Reshaping a minibinder for an L,D-transpeptidase domain

The target is an L,D-TPase catalytic domain-containing protein from Actinomycetes: MRRRSLGATLAAAALLTGAATPATAAAPPADAGQLITVRARSAGDATAVLTAWQRTGGEWTKAYGPIPAHVGKNGVGQASESTSHTPAGVWPLTEAFGIEPARTRLPYREVTTSDWWVSDVASPYYNTHFTCAPGSCPFDEAAGENLGEAGPVYAQAVVIDYNRAPVVPGAGSAFFLHVTDGKPTAGCVAIPKPDLEALLRWLDPAKHPVIEIS

The starting binder has 70 residues: QSKFDALDELIDEAIDKMSQEEYDELMELMFRRSEAGSGGPSSPDSWAEVILRILARSNPELYREFKRKL

Here is the predicted structure of the unmutated complex.
């Protein structure tokens, strides 16, 4: 039964695709024209090196960096609501926000204390930006992040488009590239403010920017 | 390939070979340079300078290997 052997191979196909783990299959999409790489020296390190690349003539050339970065206090790996991992993989960079104005081509929202990132796993708004006055929100505000109250680390931030489309409840939420406070994060990528300002000026949604975390 | 691309690869190689103590010192120094408001991103030359300084003191074998490839 040679066709049944191929069927049994398909049943073991999860193991056959194991050689192309998410980390090793994390080549940038063919249409990506901008790439930010975040590379931890080892998976357990809470620091990494960030470099920005631009596709020119079919090749990646350095646009910015290397610069130092903080990552999740438990390092880079598979993310969830509880692991404090920075999500390994390749994720789109599609929008930004901050307490301060920014010079950027990305869609940018200047946030107030009525702006939230919803991390309530039970909410239909899980892992989205939501606007509601404190005390009036249709989700557990204790689980969410009030973006206007976070302080200087959210002076500016770029949304890392992990677990957004489709959304899996509990797989992790609120991953940003934001300003460092000198400490490991709960899973975000954090860099010095001048460097983030430079990246924001450089990022262009028409070039389909992505971040690769490994 | 440009010299800057090759320098980035040498920096990555050196980082991989550094001890944890050497790496932690490198990262602390690179964050401090950025916080001092030097006005722009760290450059590969800035990283190489700090790596050489650390290795000259702590790892003469890796220092010579890194410097030879520059």
């Amino acid at each position: 039964m040679r066709r049944r052997s191929l069927g049994a191979t398909l049943a073991a196909a999860a193991l056959l695709t194991g050689a192309a783990t998410p980390a090793t299959a994390a080549a940038p999409p063919a249409d990506a024209g901008q790439l930010i790489t975040v590379r931890a020296r080892s998976a357990g390190d809470a620091t990494a090196v960030l470099t920005a690349w631009q596709r020119t003539g079919g090749e990646w050339t350095k646009a910015y960096g290397p610069i130092p970065a903080h990552v999740g206090k438990n390092g880079v790996g598979q993310a969830s609501e509880s692991t404090s991992h920075t999500p390994a993989g390749v994720w789109p960079l599609t929008e930004a926000f901050g307490i301060e104005p920014a010079r950027t081509r990305l869609p940018y929202r200047e946030v107030t204390t009525s702006d939230w990132w919803v991390s309530d796993v039970a909410s239909p708004y899980y892992n989205t930006h939501f606007t509601c006055a404190p005390g009036s929100c249709p989700f557990d505000e204790a689980a969410g992040e009030n973006l206007g109250e976070a302080g200087p680390v959210y002076a500016q931030a770029v949304v890392i488009d992990y677990n957004r489309a489709p959304v899996v409840p509990g797989a992790g939420s609120a991953f940003f590239l934001h300003v460092t406070d000198g400490k490991p994060t709960a899973g975000c990528v954090a860099i010095p403010k001048p460097d983030l300002e430079a990246l924001l000026r450089w990022l262009d949604p028409a070039k389909h920017p992505v971040i690769e975390i490994s | 390939q440009s010299k800057f691309d090759a320098l980035d690869e040498l920096i990555d190689e050196a980082i991989d070979k550094m001890s944890q103590e050497e790496y932690d010192e490198l990262m602390e120094l690179m964050f401090r340079r950025s916080e001092a408001g030097s006005g722009g991103p760290s450059s590969p030359d800035s990283w190489a300078e700090v790596i050489l300084r650390i290795l000259a003191r702590s790892n003469p074998e890796l220092y010579r290997e890194f410097k030879r490839k520059l």

All structures and binding outcomes here are computed predictions, not laboratory measurements.

The site centres on the target's loop and strand from Gly65 to His70, flanked by positively charged Arg41 and Lys62. The binder covers the centre with Met27, Met30 and Phe31 from its second helix and Trp47 from its third. Each design alters the running best, initially the starting binder.

Q: Is the D8E variant predicted to bind the target less well than the running best?

A: No, comparable binding is predicted. Asp8, in the binder's first helix, forms a salt bridge with target Lys62. The longer glutamate keeps the charge and the bridge, although the pose shifts. Asp8 stays.

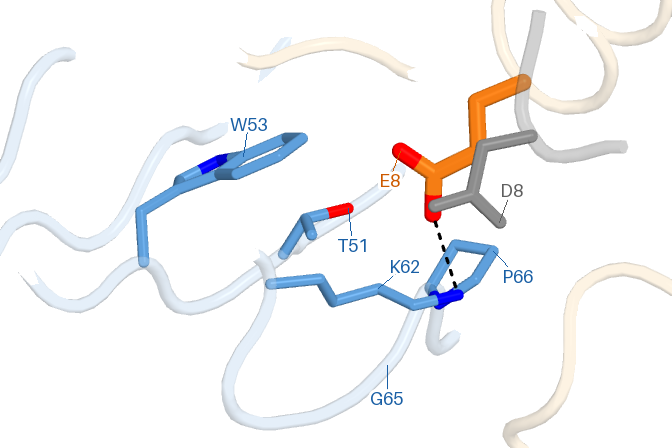
D8E near target Lys62 and Trp53, with the old side chain gray, the new one orange and target residues blue. Each close-up shows one of several predicted models, with close polar atoms joined by dashes; some don't hold up in repeat predictions, and the text doesn't count them.

Q: How would M27D change the interaction with the target?

A: It is predicted to weaken it greatly. Binder Met27 lies against target Thr47 and Pro68, and with aspartate no reliable bound arrangement emerges. A short, charged side chain is probably costly to bury on this largely nonpolar patch. Met27 stays.

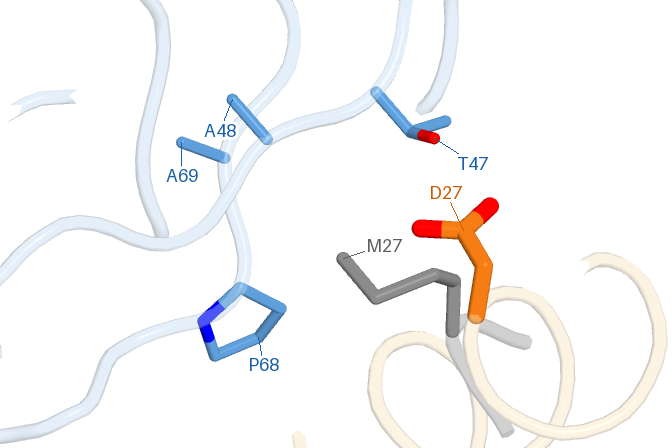
M27D beside target Thr47 and Pro68.

Q: How would you characterise the impact of Q20D on the bound state?

A: Its predicted stability is about the same. In the binder's second helix, Gln20 hydrogen-bonds to target Asp45, whereas aspartate forms a salt bridge with target Arg41. The trade appears even, and Gln20 stays.

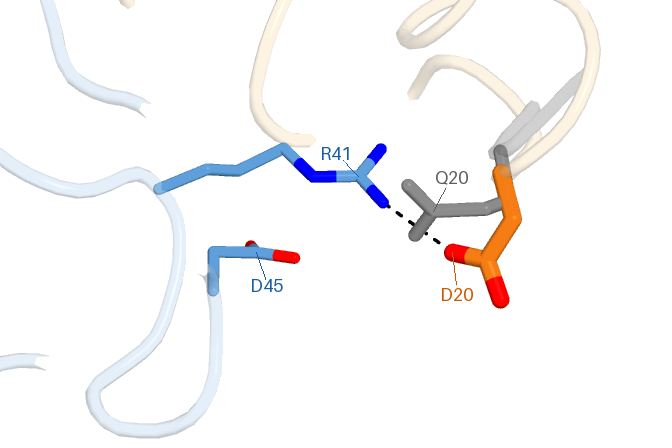
Q20D with target Arg41 and Asp45.

Q: Is the F31A variant expected to bind less well than the running best?

A: Yes, weaker binding is expected. The binder's Phe31 ring rests against target Pro68, Ala69, His70 and Pro192, while alanine only grazes Pro68. The pose shifts and binder Ser34 gains a hydrogen bond to target Asp195, apparently too little to replace the ring. Phe31 stays.

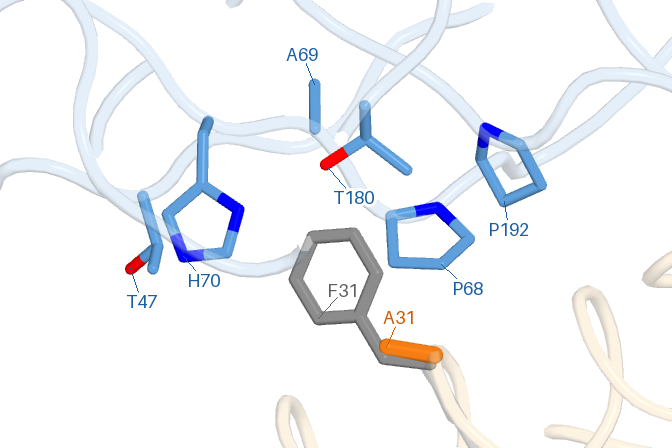
F31A among target Pro68, Ala69, His70 and Pro192.

Q: How would S42Q change the interaction?

A: The prediction is that it likely wouldn't. Ser42, in a binder loop, merely skims target Gly65 through Pro68 and Asp195. Glutamine brushes the same residues except Pro68 and finds no firm partner. Ser42 stays.

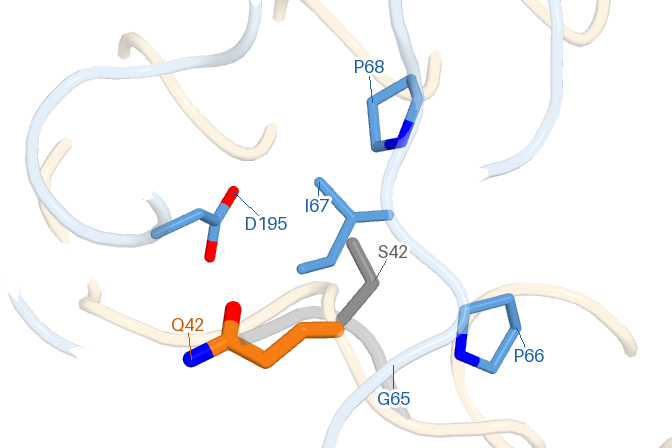
S42Q near target Gly65 through Pro68 and Asp195.

Q: What is the impact of S42I on the bound state?

A: Its modelled stability hardly changes. Isoleucine makes only glancing contact with target Gly65, Pro66 and Pro68, so it probably buries little nonpolar surface. The shifted pose adds hydrogen bonds from binder Tyr23 to the target's Thr47 backbone and from binder Ser34 to target Asp195, without net benefit. The substitution is dropped.

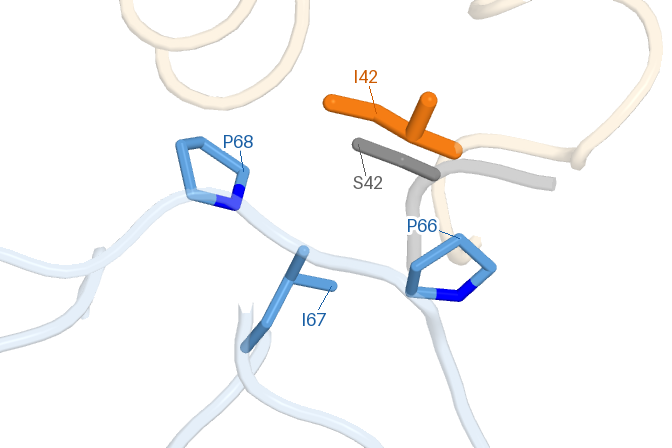
S42I near target Pro66, Ile67 and Pro68.

Q: Is the P44S variant predicted to bind less well than the running best?

A: No, better binding is predicted. Pro44, in the binder's third helix, leans on target Pro66, while serine hydrogen-bonds to target Lys62. The pose shifts, bringing binder Phe4 against target Leu35 and Trp60, and binder Asp5 against target Trp53. The gain may come from the new bond, the broader interface or relief from proline's rigidity. This design becomes the running best.

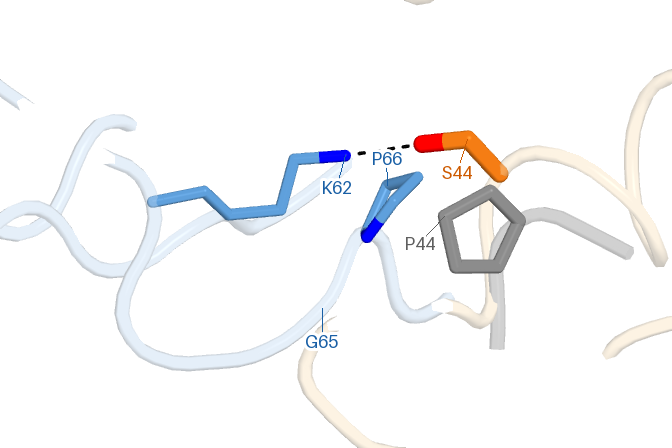
P44S with target Lys62, Gly65 and Pro66.

Q: How would F31M change the interaction with the target?

A: It is predicted to weaken it. Methionine still meets target Pro68, Ala69, His70 and Pro192, but binder Phe4 loses target Leu35 and Trp60, and binder Asp5 loses target Trp53. With alanine also faring worse, the rigid ring may both fill this patch and help orient the binder. Phe31 stays.

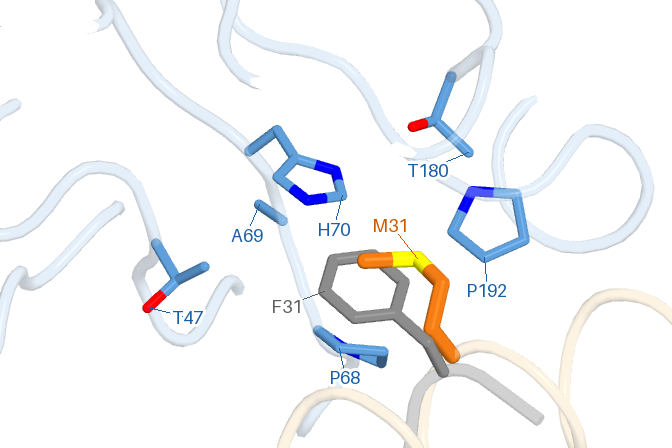
F31M among target Pro68, Ala69, His70 and Pro192.

Q: How would you characterise the impact of I15L on the bound state?

A: The modelled bound state is destabilised. Ile15, in the binder's first helix, presses against target Arg41 and holds it through a backbone hydrogen bond. Leucine keeps only the bond, and binder Phe4 loses target Leu35, Trp53 and Trp60. New contacts from binder Phe31 and Ser42 to target Thr180 and Ile67, respectively, seem not to compensate. Ile15 stays.

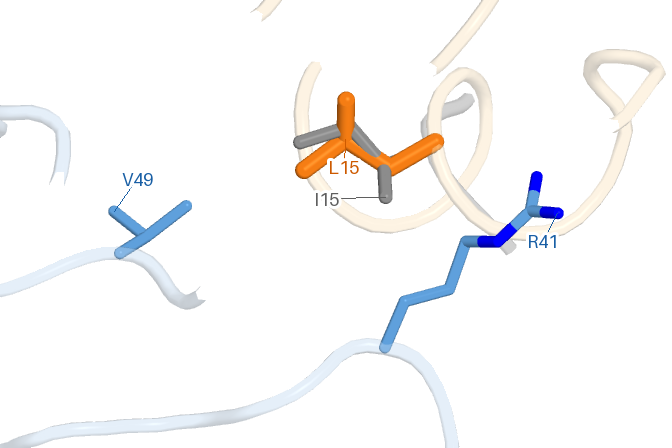
I15L beside target Arg41 and Val49.

Q: Is the S19Q variant expected to bind less well than the running best?

A: No, similar binding is expected. Binder loop residue Ser19 makes a backbone hydrogen bond to target Arg41, which glutamine scarcely reaches. Binder Asp5 also stops resting against target Lys62. Both contacts seem dispensable here, and the running best is unchanged.

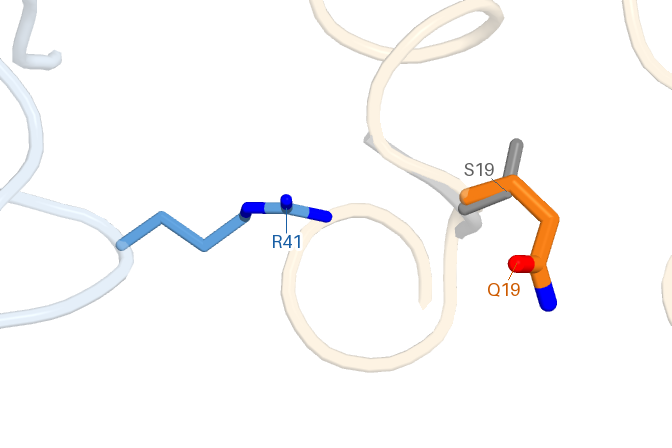
S19Q beside target Arg41.

Q: How would Q1W change the interaction?

A: Little change is predicted. Gln1, at the binder's tip, lies against target Arg39, while tryptophan finds no lasting contact. Chain ends are often mobile, which may explain the indifference. Gln1 stays.

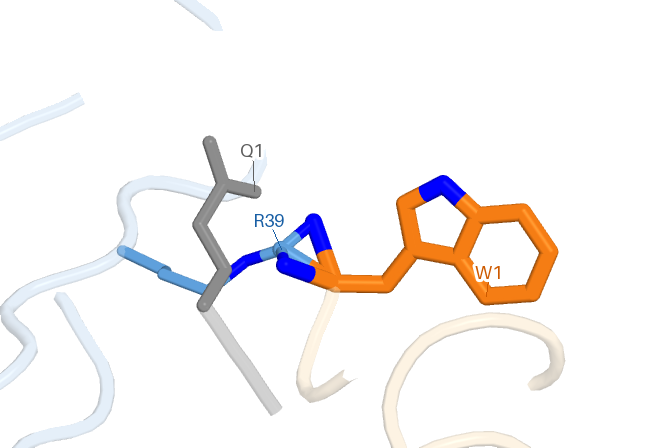
Q1W near target Arg39, with the old binder laid onto the new pose.

Q: What is the impact of G39H on the bound state?

A: Its predicted stability is essentially unaltered. Binder loop residue Gly39 only brushes target Tyr64 and Asp195, and histidine has no consistent partner. The backbone bond from binder Ser19 to target Arg41 disappears, again without evident cost. Gly39 stays.

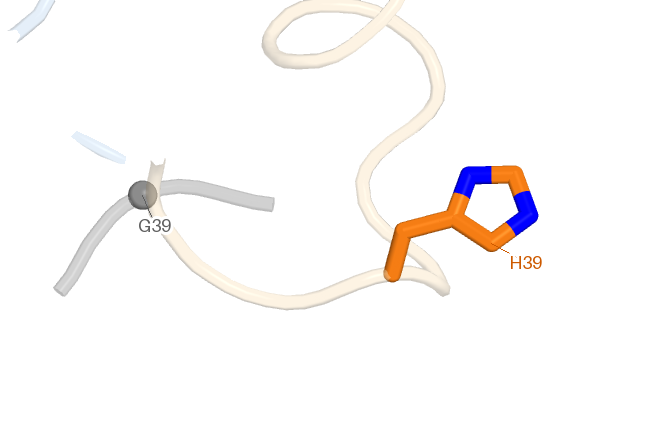
G39H with the old binder laid onto the new pose and no target residue close enough to draw.

Q: Is the S42D variant predicted to bind less well than the running best?

A: No, it is predicted to bind better. In the running best, binder Ser42 has no settled contact, whereas aspartate lies against target Lys62 and forms a salt bridge. Neighbouring binder Ser43 settles onto target Gly65 and Pro66, bonding backbone to backbone with Gly65, while binder Ser19 loses its bond to target Arg41. Charge pairing plausibly supplies what glutamine and isoleucine could not, though those were tried before P44S shifted the pose. This design becomes the running best.

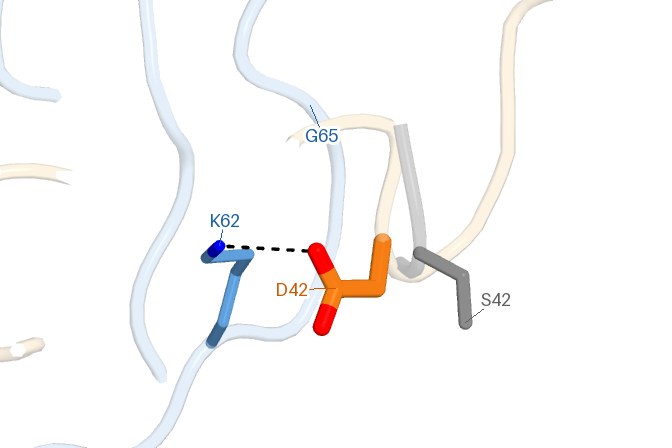
S42D with target Lys62 and Gly65.

Q: How would S43K change the interaction with the target?

A: It is predicted to make little difference. Early in the binder's third helix, lysine keeps serine's backbone bond to target Gly65 and trades contact with target Pro66 for Tyr64 and Ile67. Binder Pro41 meets Tyr64 and replaces binder Gly40 as a backbone partner of Gly65. The main chain seems to matter more than the side chain here. Ser43 stays.

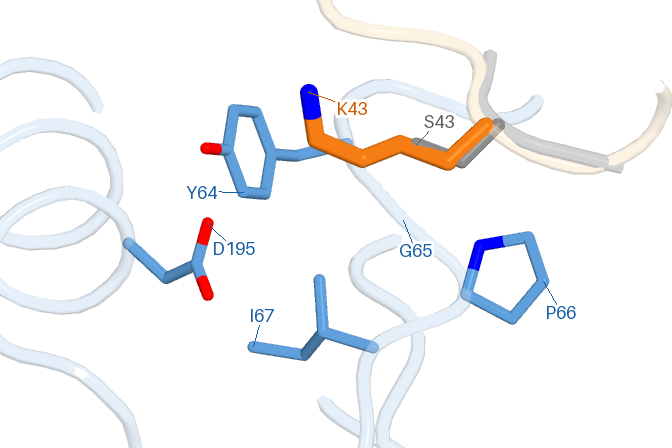
S43K near target Tyr64 through Ile67.

Q: How would you characterise the impact of I15F on the bound state?

A: It is predicted to be destabilised. Phenylalanine keeps isoleucine's contacts with target Arg41 and adds target Val49, while binder Phe31 reaches target Thr180. However, binder Phe4 and Asp5 leave target Trp53, and Asp5 no longer rests against target Lys62. As with leucine, a different shape here may unsettle the binder's N-terminal end. Ile15 stays.

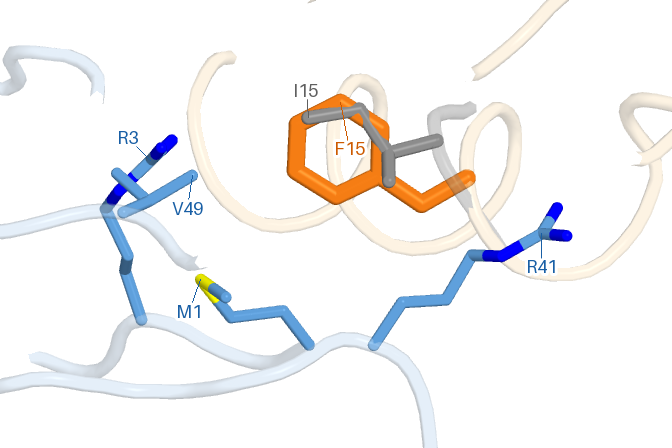
I15F with target Arg41, Val49, Met1 and Arg3.

The best design overall carries S42D/P44S and is predicted to bind far better than the start, with a confidently modelled interface: QSKFDALDELIDEAIDKMSQEEYDELMELMFRRSEAGSGGPDSSDSWAEVILRILARSNPELYREFKRKL

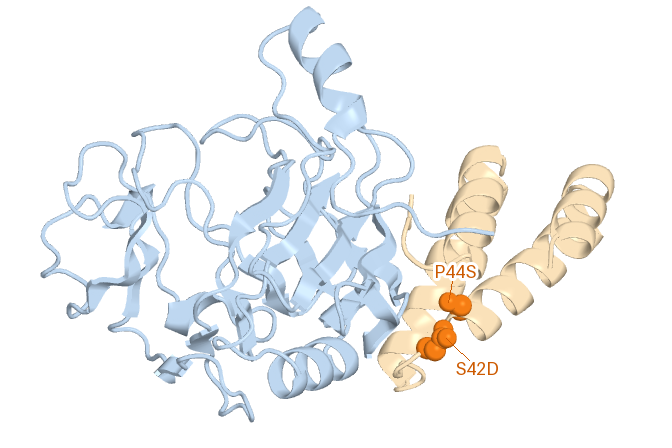
The final complex, with the target pale blue, the binder pale orange and the S42D/P44S side chains as orange spheres.

For this target, the predictions favour a nonpolar centre over its Pro66 to His70 stretch: binder methionine at 27 and phenylalanine at 31, alongside Met30 and Trp47, which were never varied. Beside target Arg41, they favour isoleucine at binder position 15. Around target Lys62, they favour acidic and hydrogen-bonding partners: aspartate at 42, serine at 44 and either acid at 8.

They disfavour aspartate at binder position 27, alanine or methionine at 31, and leucine or phenylalanine at 15. Designs that loosen binder Phe4 from the target's Leu35, Trp53 and Trp60 patch also fare worse, even when they gain contacts elsewhere. Binder positions 1, 19, 20, 39 and 43 tolerate the substitutions tried, with no predicted gain.